A site built largely from helices and proline-rich loops poses a chemical problem: a binder must fit nonpolar surfaces while finding hydrogen-bond partners on a backbone that is often already bonded to itself. The target here is a globin from Alphaproteobacteria, and the binder is a nanobody. Every structure and binding effect described below is computed, not measured.

Target sequence: MTVEVATKAPAAPTPFELFGGAVAVRKLVDRFYDLMEGDPDYAALRALHAADLDPMRDSLTGFLIAWLGGPRDWFDARPGGPCVMSMHRKVAIDSTVADQWLFAMSRALDSCAIDAPLRSAIITAFTRMAGGMVNR

Starting nanobody: QWQLVESGGGLVQAGGSLRLSCTASGFTDIPILTAWYRQTAGNEREWVAFIPLSGEPRYAKSVKGRFTISRDNAKNTVYLQMNSLKPEDTAVYYCATTTLGPDRPYTEHWGQGTPVTVSS

Residues are numbered sequentially along each chain, not by an antibody scheme. Substitutions are always in the binder, whose three binding loops are CDR1, CDR2 and CDR3. Each design is made from, and compared with, the best design so far.

Does Leu100Tyr make this binder stickier to the target?

Result: No, it is predicted to be far less sticky. Leu100, in CDR3, rests against target Pro15, Trp67 and Leu68, whereas the tyrosine variant has no reliable bound arrangement. This nonpolar patch may lack room for an aromatic ring.

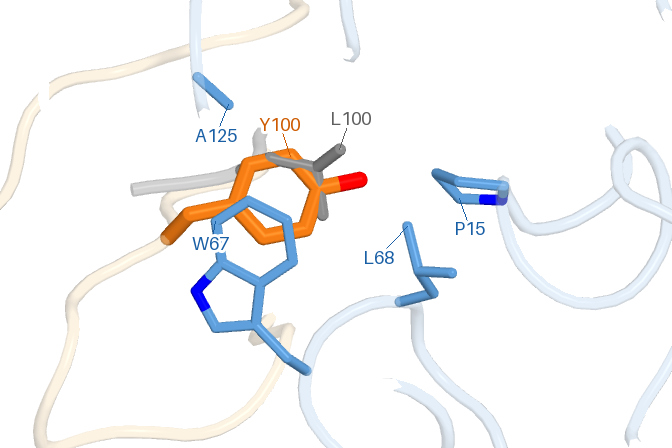
Leu100Tyr, with the old side chain gray, the new one orange, and target Pro15, Trp67, Leu68 and Ala125 blue. Throughout, dashed lines are the polar contacts of just the one model drawn; the discussion ignores those that don't recur across predictions.

Which label fits Tyr106His: beneficial, detrimental or neutral?

Result: Neutral in the prediction, so tyrosine stays. Histidine at this CDR3 position loses target Thr14 but still touches Pro15, Leu68 and Gly69. It also keeps the backbone-to-backbone hydrogen bond with target Trp67, which may matter more than the type of ring.

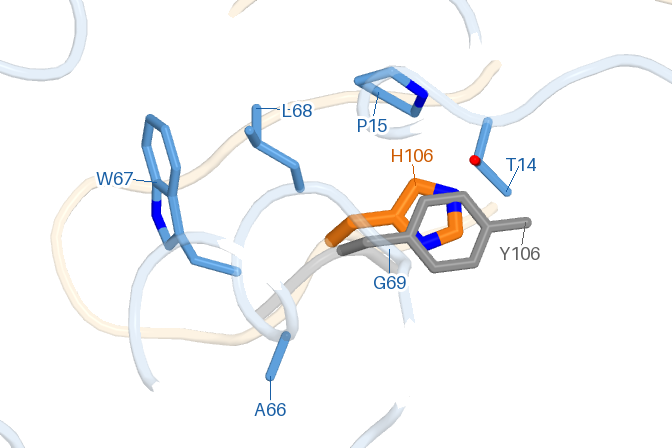
Tyr106His beside target Thr14, Pro15, Trp67, Leu68 and Gly69.

Is Phe50His affinity-enhancing, affinity-reducing or affinity-neutral?

Result: Affinity-enhancing, as computed, and His50 is carried forward. Either ring at this CDR2 position lies against target Ala12 and Pro13, so the contacts do not explain the gain. A smaller, more polar ring may better suit the backbone of that target loop.

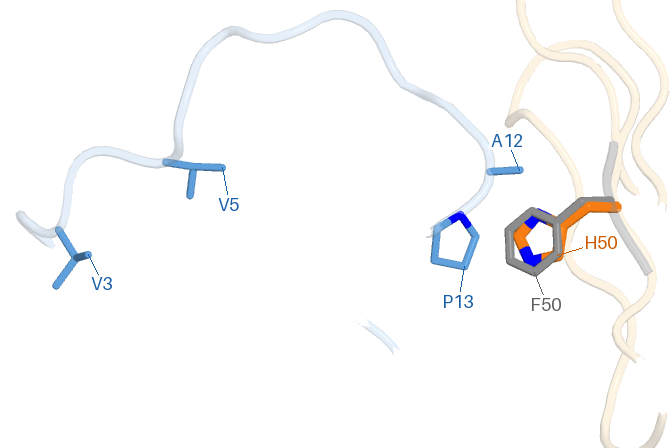
Phe50His with target Val3, Val5, Ala12 and Pro13.

Is the Ile30Tyr variant going to bind the target worse?

Result: Yes, it is expected to bind worse. Ile30, in CDR1, lies along a target helix at Ala121, Thr124, Ala125 and Arg128. Tyrosine keeps only Ala121 and Thr124, suggesting that a flat ring follows this surface less well than a branched chain.

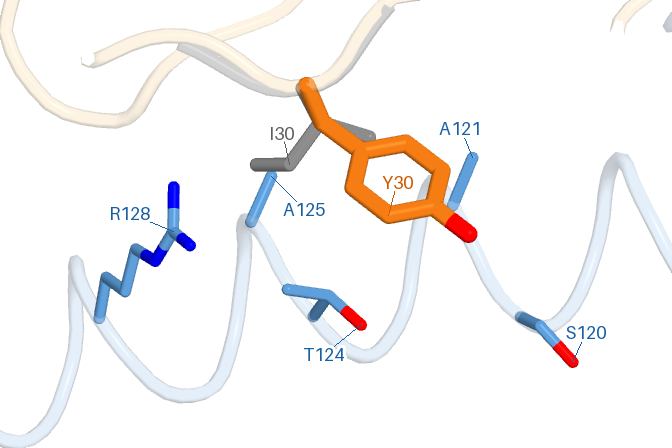
Ile30Tyr beside target Ala121, Thr124, Ala125 and Arg128.

Is Ile30Trp + Leu100Trp an improvement over the best design so far?

Result: No, it is a large predicted step backward. Ile30 sits on the target helix bearing Ala121, and Leu100 on the patch around target Trp67. With both changed to tryptophan, the nanobody cannot be placed with any certainty. Crowding is plausible, but the blame cannot be divided.

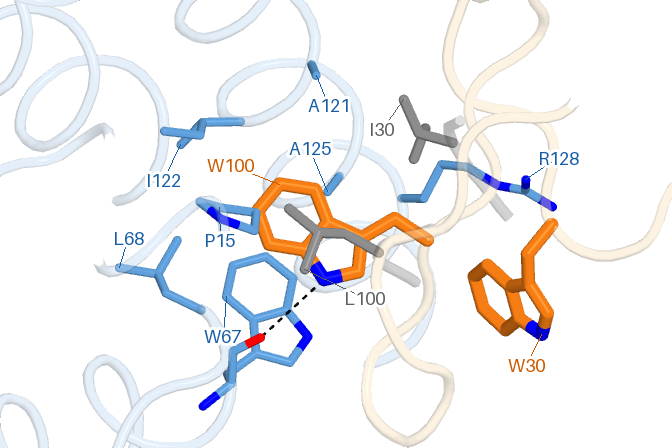
Ile30Trp + Leu100Trp among target Pro15, Trp67, Leu68, Ala121, Ala125 and Arg128.

In which direction does Ile30Ala + Asp103Met push binding?

Result: Downward, in the model. In CDR3, Asp103 only grazes target Met85, while methionine settles against Cys83 and Met85. However, Ala30 has no lasting hold on the target, and binder Leu53 loses target Pro117. These losses may outweigh the new sulfur-rich contact, though neither substitution is tested alone.

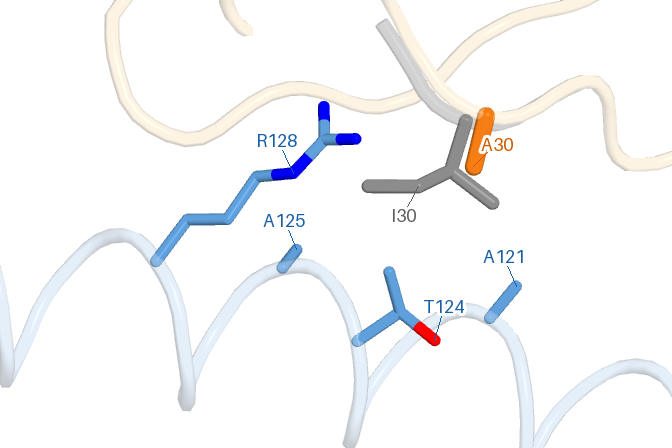
Ile30Ala with target Ala121, Thr124, Ala125 and Arg128.

Does Gly101Arg make the nanobody stickier?

Result: Yes, it is predicted to be far stickier, and Arg101 joins His50 in the best design so far. The backbone hydrogen bond to target Trp67 persists, and the new side chain shows no target contact of its own. Next door, binder Leu100 trades target Leu68 for Ile122 and Ala125. Replacing flexible glycine may help seat CDR3, and the positive charge could also contribute.

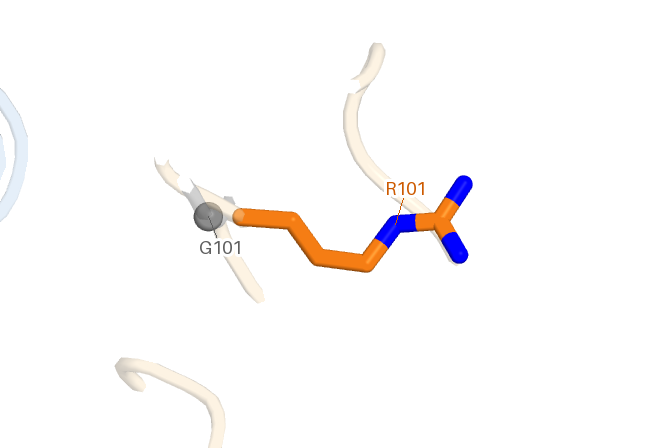
Gly101Arg, with no target residue near enough to be drawn.

Is Pro105Trp beneficial, detrimental or neutral?

Result: Strongly detrimental, as modelled. Pro105, in CDR3, lies against the rings of target Trp67 and Phe75. Tryptophan keeps both and adds Arg72, so lost contacts are not the explanation. Proline's constrained backbone may be needed to shape the loop.

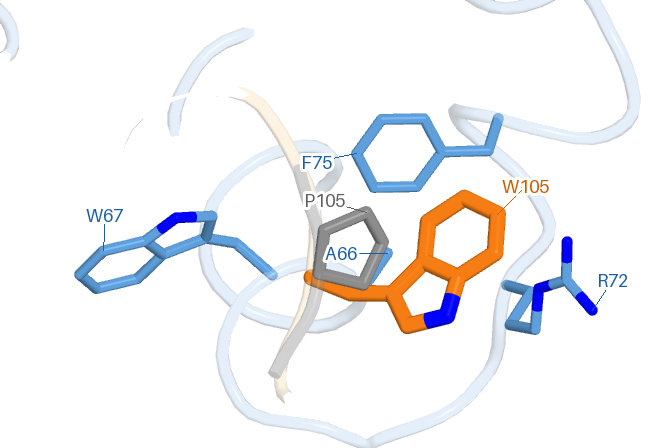
Pro105Trp near target Ala66, Trp67, Arg72 and Phe75.

Does Tyr106Ala count as affinity-enhancing, affinity-reducing or affinity-neutral?

Result: Affinity-neutral by prediction, and it is not adopted. Alanine gives up target Thr14 and Gly69 but keeps Pro15, Leu68 and the backbone bond with Trp67, while binder Pro105 gains target Arg72. The aromatic ring appears dispensable.

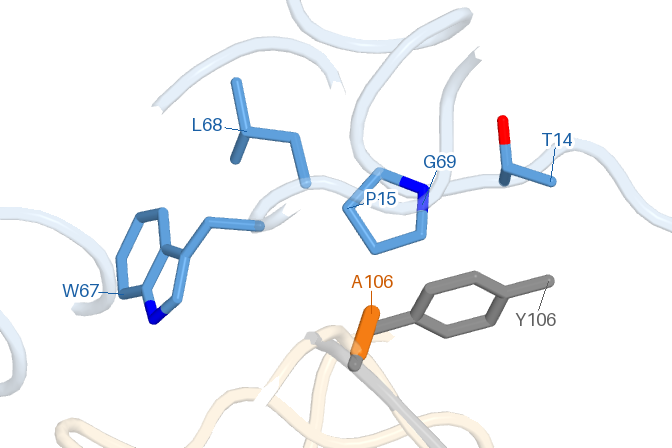
Tyr106Ala with target Thr14, Pro15, Trp67, Leu68 and Gly69.

Will the Tyr106Asn variant bind the target worse?

Result: Yes, predicted binding is worse. Asparagine keeps the backbone bond and adds hydrogen bonds to the backbone of target Trp67 and Leu68, but its packing shrinks to Pro15. Binder Pro105 also exchanges target Trp67 for Arg72. The new bonds may not repay the cost of stripping water from an amide.

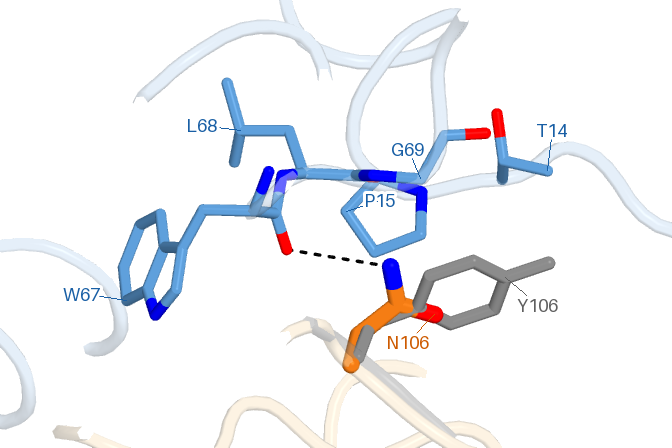
Tyr106Asn beside target Thr14, Pro15, Trp67, Leu68 and Gly69.

Does Arg104Trp improve on the best design so far?

Result: No, it is computed to be a long step backward. Both residues bond to target Trp67 through the backbone. Elsewhere in CDR3, however, Leu100 loses target Ile122, and Pro105 shifts from target Trp67 to Arg72. The bulky ring, or the missing charge, may unsettle the loop.

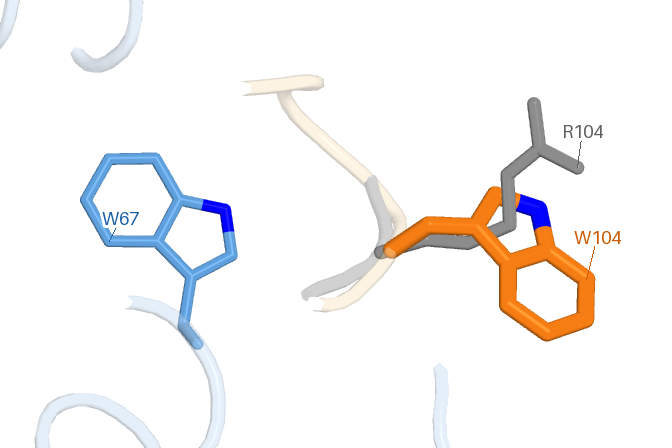
Arg104Trp next to target Trp67.

Which way does Ile30Phe + Ser54Phe move binding?

Result: Sharply downward, in the prediction. Beforehand, Ile30 spans the target helix from Ala121 to Arg128, and Ser54 in CDR2 touches target Pro117. Afterward, no dependable complex emerges. This fits the poor showing of other rings at position 30, but Phe54 could also be responsible.

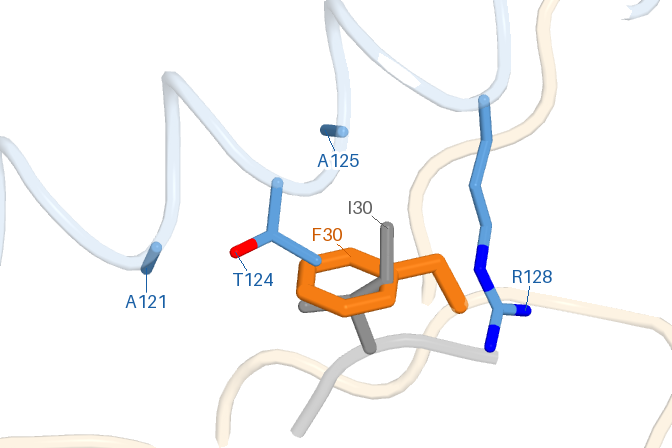
Ile30Phe near target Ala121, Thr124, Ala125 and Arg128.

Does His50Phe + Arg101Asp make this binder stickier?

Result: No, it is modelled as far less sticky. Position 50 still touches target Ala12 and Pro13, and position 101 still bonds to target Trp67. Yet binder Leu100 loses target Ile122 and Ala125, and binder Pro105 loses Trp67. The pair undoes an earlier gain and reverses a charge, so both substitutions may contribute.

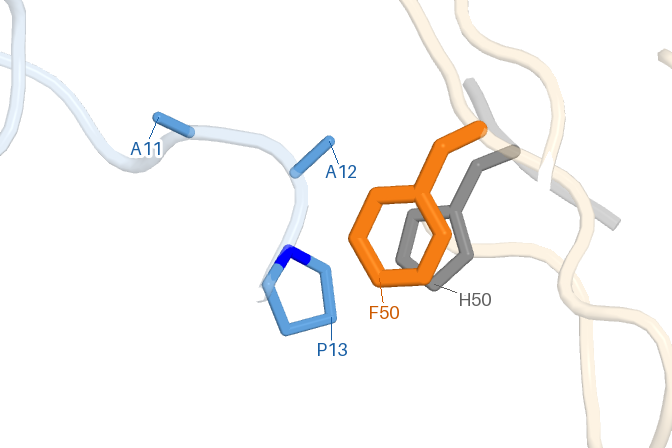
His50Phe beside target Ala11, Ala12 and Pro13.

Which describes Pro102Ala: beneficial, detrimental or neutral?

Result: Highly detrimental to predicted binding. Alanine keeps proline's contact with target Arg128 and adds Met129, but binder Pro105 parts from target Trp67. As at position 105, proline probably matters for the shape it gives CDR3.

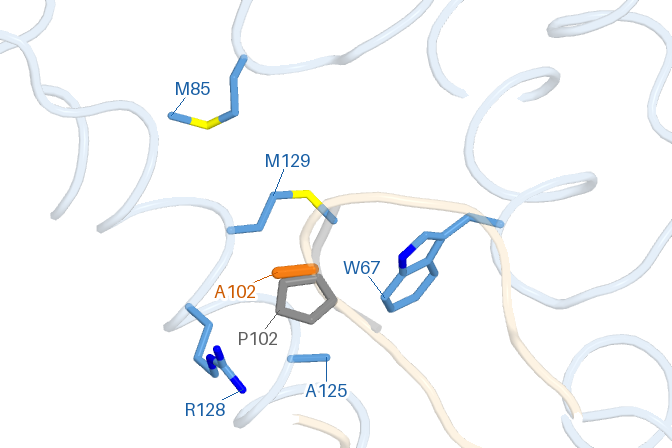
Pro102Ala among target Trp67, Met85, Ala125, Arg128 and Met129.

Is Pro52Leu + Tyr106Ser affinity-enhancing, affinity-reducing or affinity-neutral?

Result: Affinity-enhancing in the model, and both are carried forward. Pro52, in CDR2, has no consistent partner, whereas leucine reaches target Leu18. Ser106 keeps target Pro15, Leu68 and the backbone bond with Trp67, but not Thr14 or Gly69. Binder Pro105 gains target Arg72, and binder Ser54 eases off target Pro117. The nonpolar meeting of leucines is a plausible source of the gain, but neither substitution is isolated.

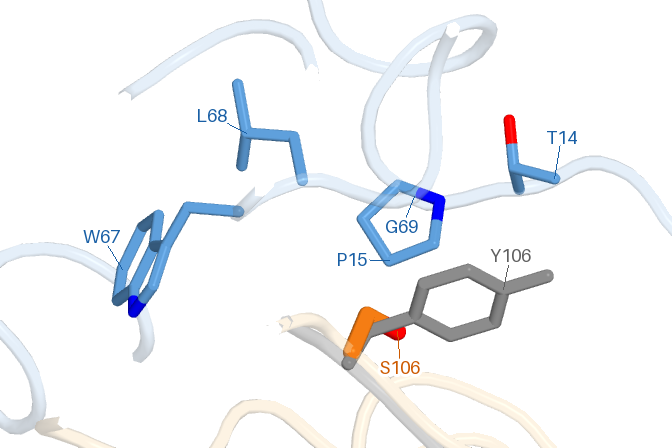
Tyr106Ser with target Thr14, Pro15, Trp67, Leu68 and Gly69.

Is the Leu53Ile + Ser54Asn variant going to bind worse?

Result: No, it is expected to bind about equally, and the pair is not kept. Isoleucine retains target Pro117 and adds Leu118. Where serine only brushes target Asp115 and Pro117, asparagine rests on both and hydrogen-bonds to Asp115. These extra CDR2 contacts bring no clear benefit, perhaps because water serves the aspartate just as well.

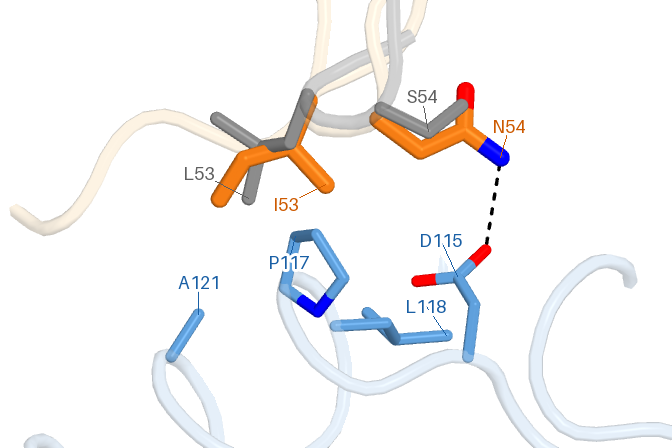
Leu53Ile + Ser54Asn near target Asp115, Pro117, Leu118 and Ala121.

Is Ile32Phe + Glu108Ile an improvement over the best design so far?

Result: No, it is a major predicted setback. In CDR1, phenylalanine keeps isoleucine's contacts with target Pro15 and Leu118 and adds Leu18. However, binder Leu52 loses Leu18, binder Leu53 loses target Pro117, and binder Pro102 loses a backbone hydrogen bond to target Trp67. The ring may displace its neighbours. Position 108, in CDR3, makes no sustained target contact in either form, though an indirect effect remains possible.

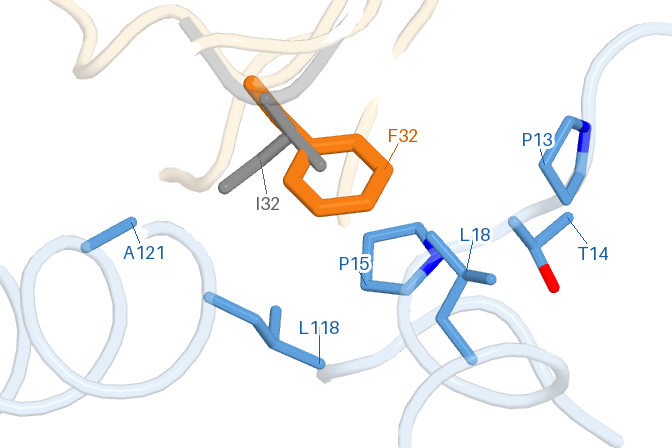
Ile32Phe among target Pro13, Pro15, Leu18, Leu118 and Ala121.

The best design overall carries Phe50His + Pro52Leu + Gly101Arg + Tyr106Ser. It is predicted to bind far better than the start, and its interface is modelled with confidence.

Final sequence: QWQLVESGGGLVQAGGSLRLSCTASGFTDIPILTAWYRQTAGNEREWVAHILLSGEPRYAKSVKGRFTISRDNAKNTVYLQMNSLKPEDTAVYYCATTTLRPDRPSTEHWGQGTPVTVSS

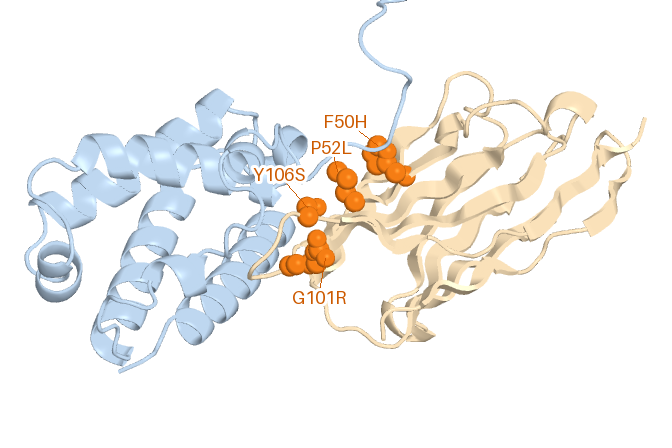
The whole final complex, with the target pale blue, the binder pale orange and the side chains that differ from the start as orange spheres.

For this target, the predictions favor a CDR3 that presents its backbone to target Trp67, with hydrogen bonds from binder positions 101, 102, 104 and 106. They favor arginine at 101 and 104 and proline at 102 and 105, probably in part to hold that shape. Position 106 accepts a ring or a small side chain, provided, it seems, that packing against target Pro15 and Leu68 survives.

Around those bonds, the predictions favor medium-sized aliphatic side chains: binder Leu100 against target Pro15, Trp67, Ile122 and Ala125, and binder Ile30 along the helix from target Ala121 to Arg128. With less direct support, they favor binder Ile32 on target Pro15 and Leu118, and binder Leu52 on target Leu18. At binder position 50, facing target Ala12 and Pro13, histidine is preferred to phenylalanine.

The same predictions argue against aromatic rings at binder positions 30 and 100, and possibly 32, against tryptophan at 104 or 105, against alanine at 102 and against asparagine at 106. An added contact is a poor guide by itself, so judge each substitution also by what its neighbours keep or lose.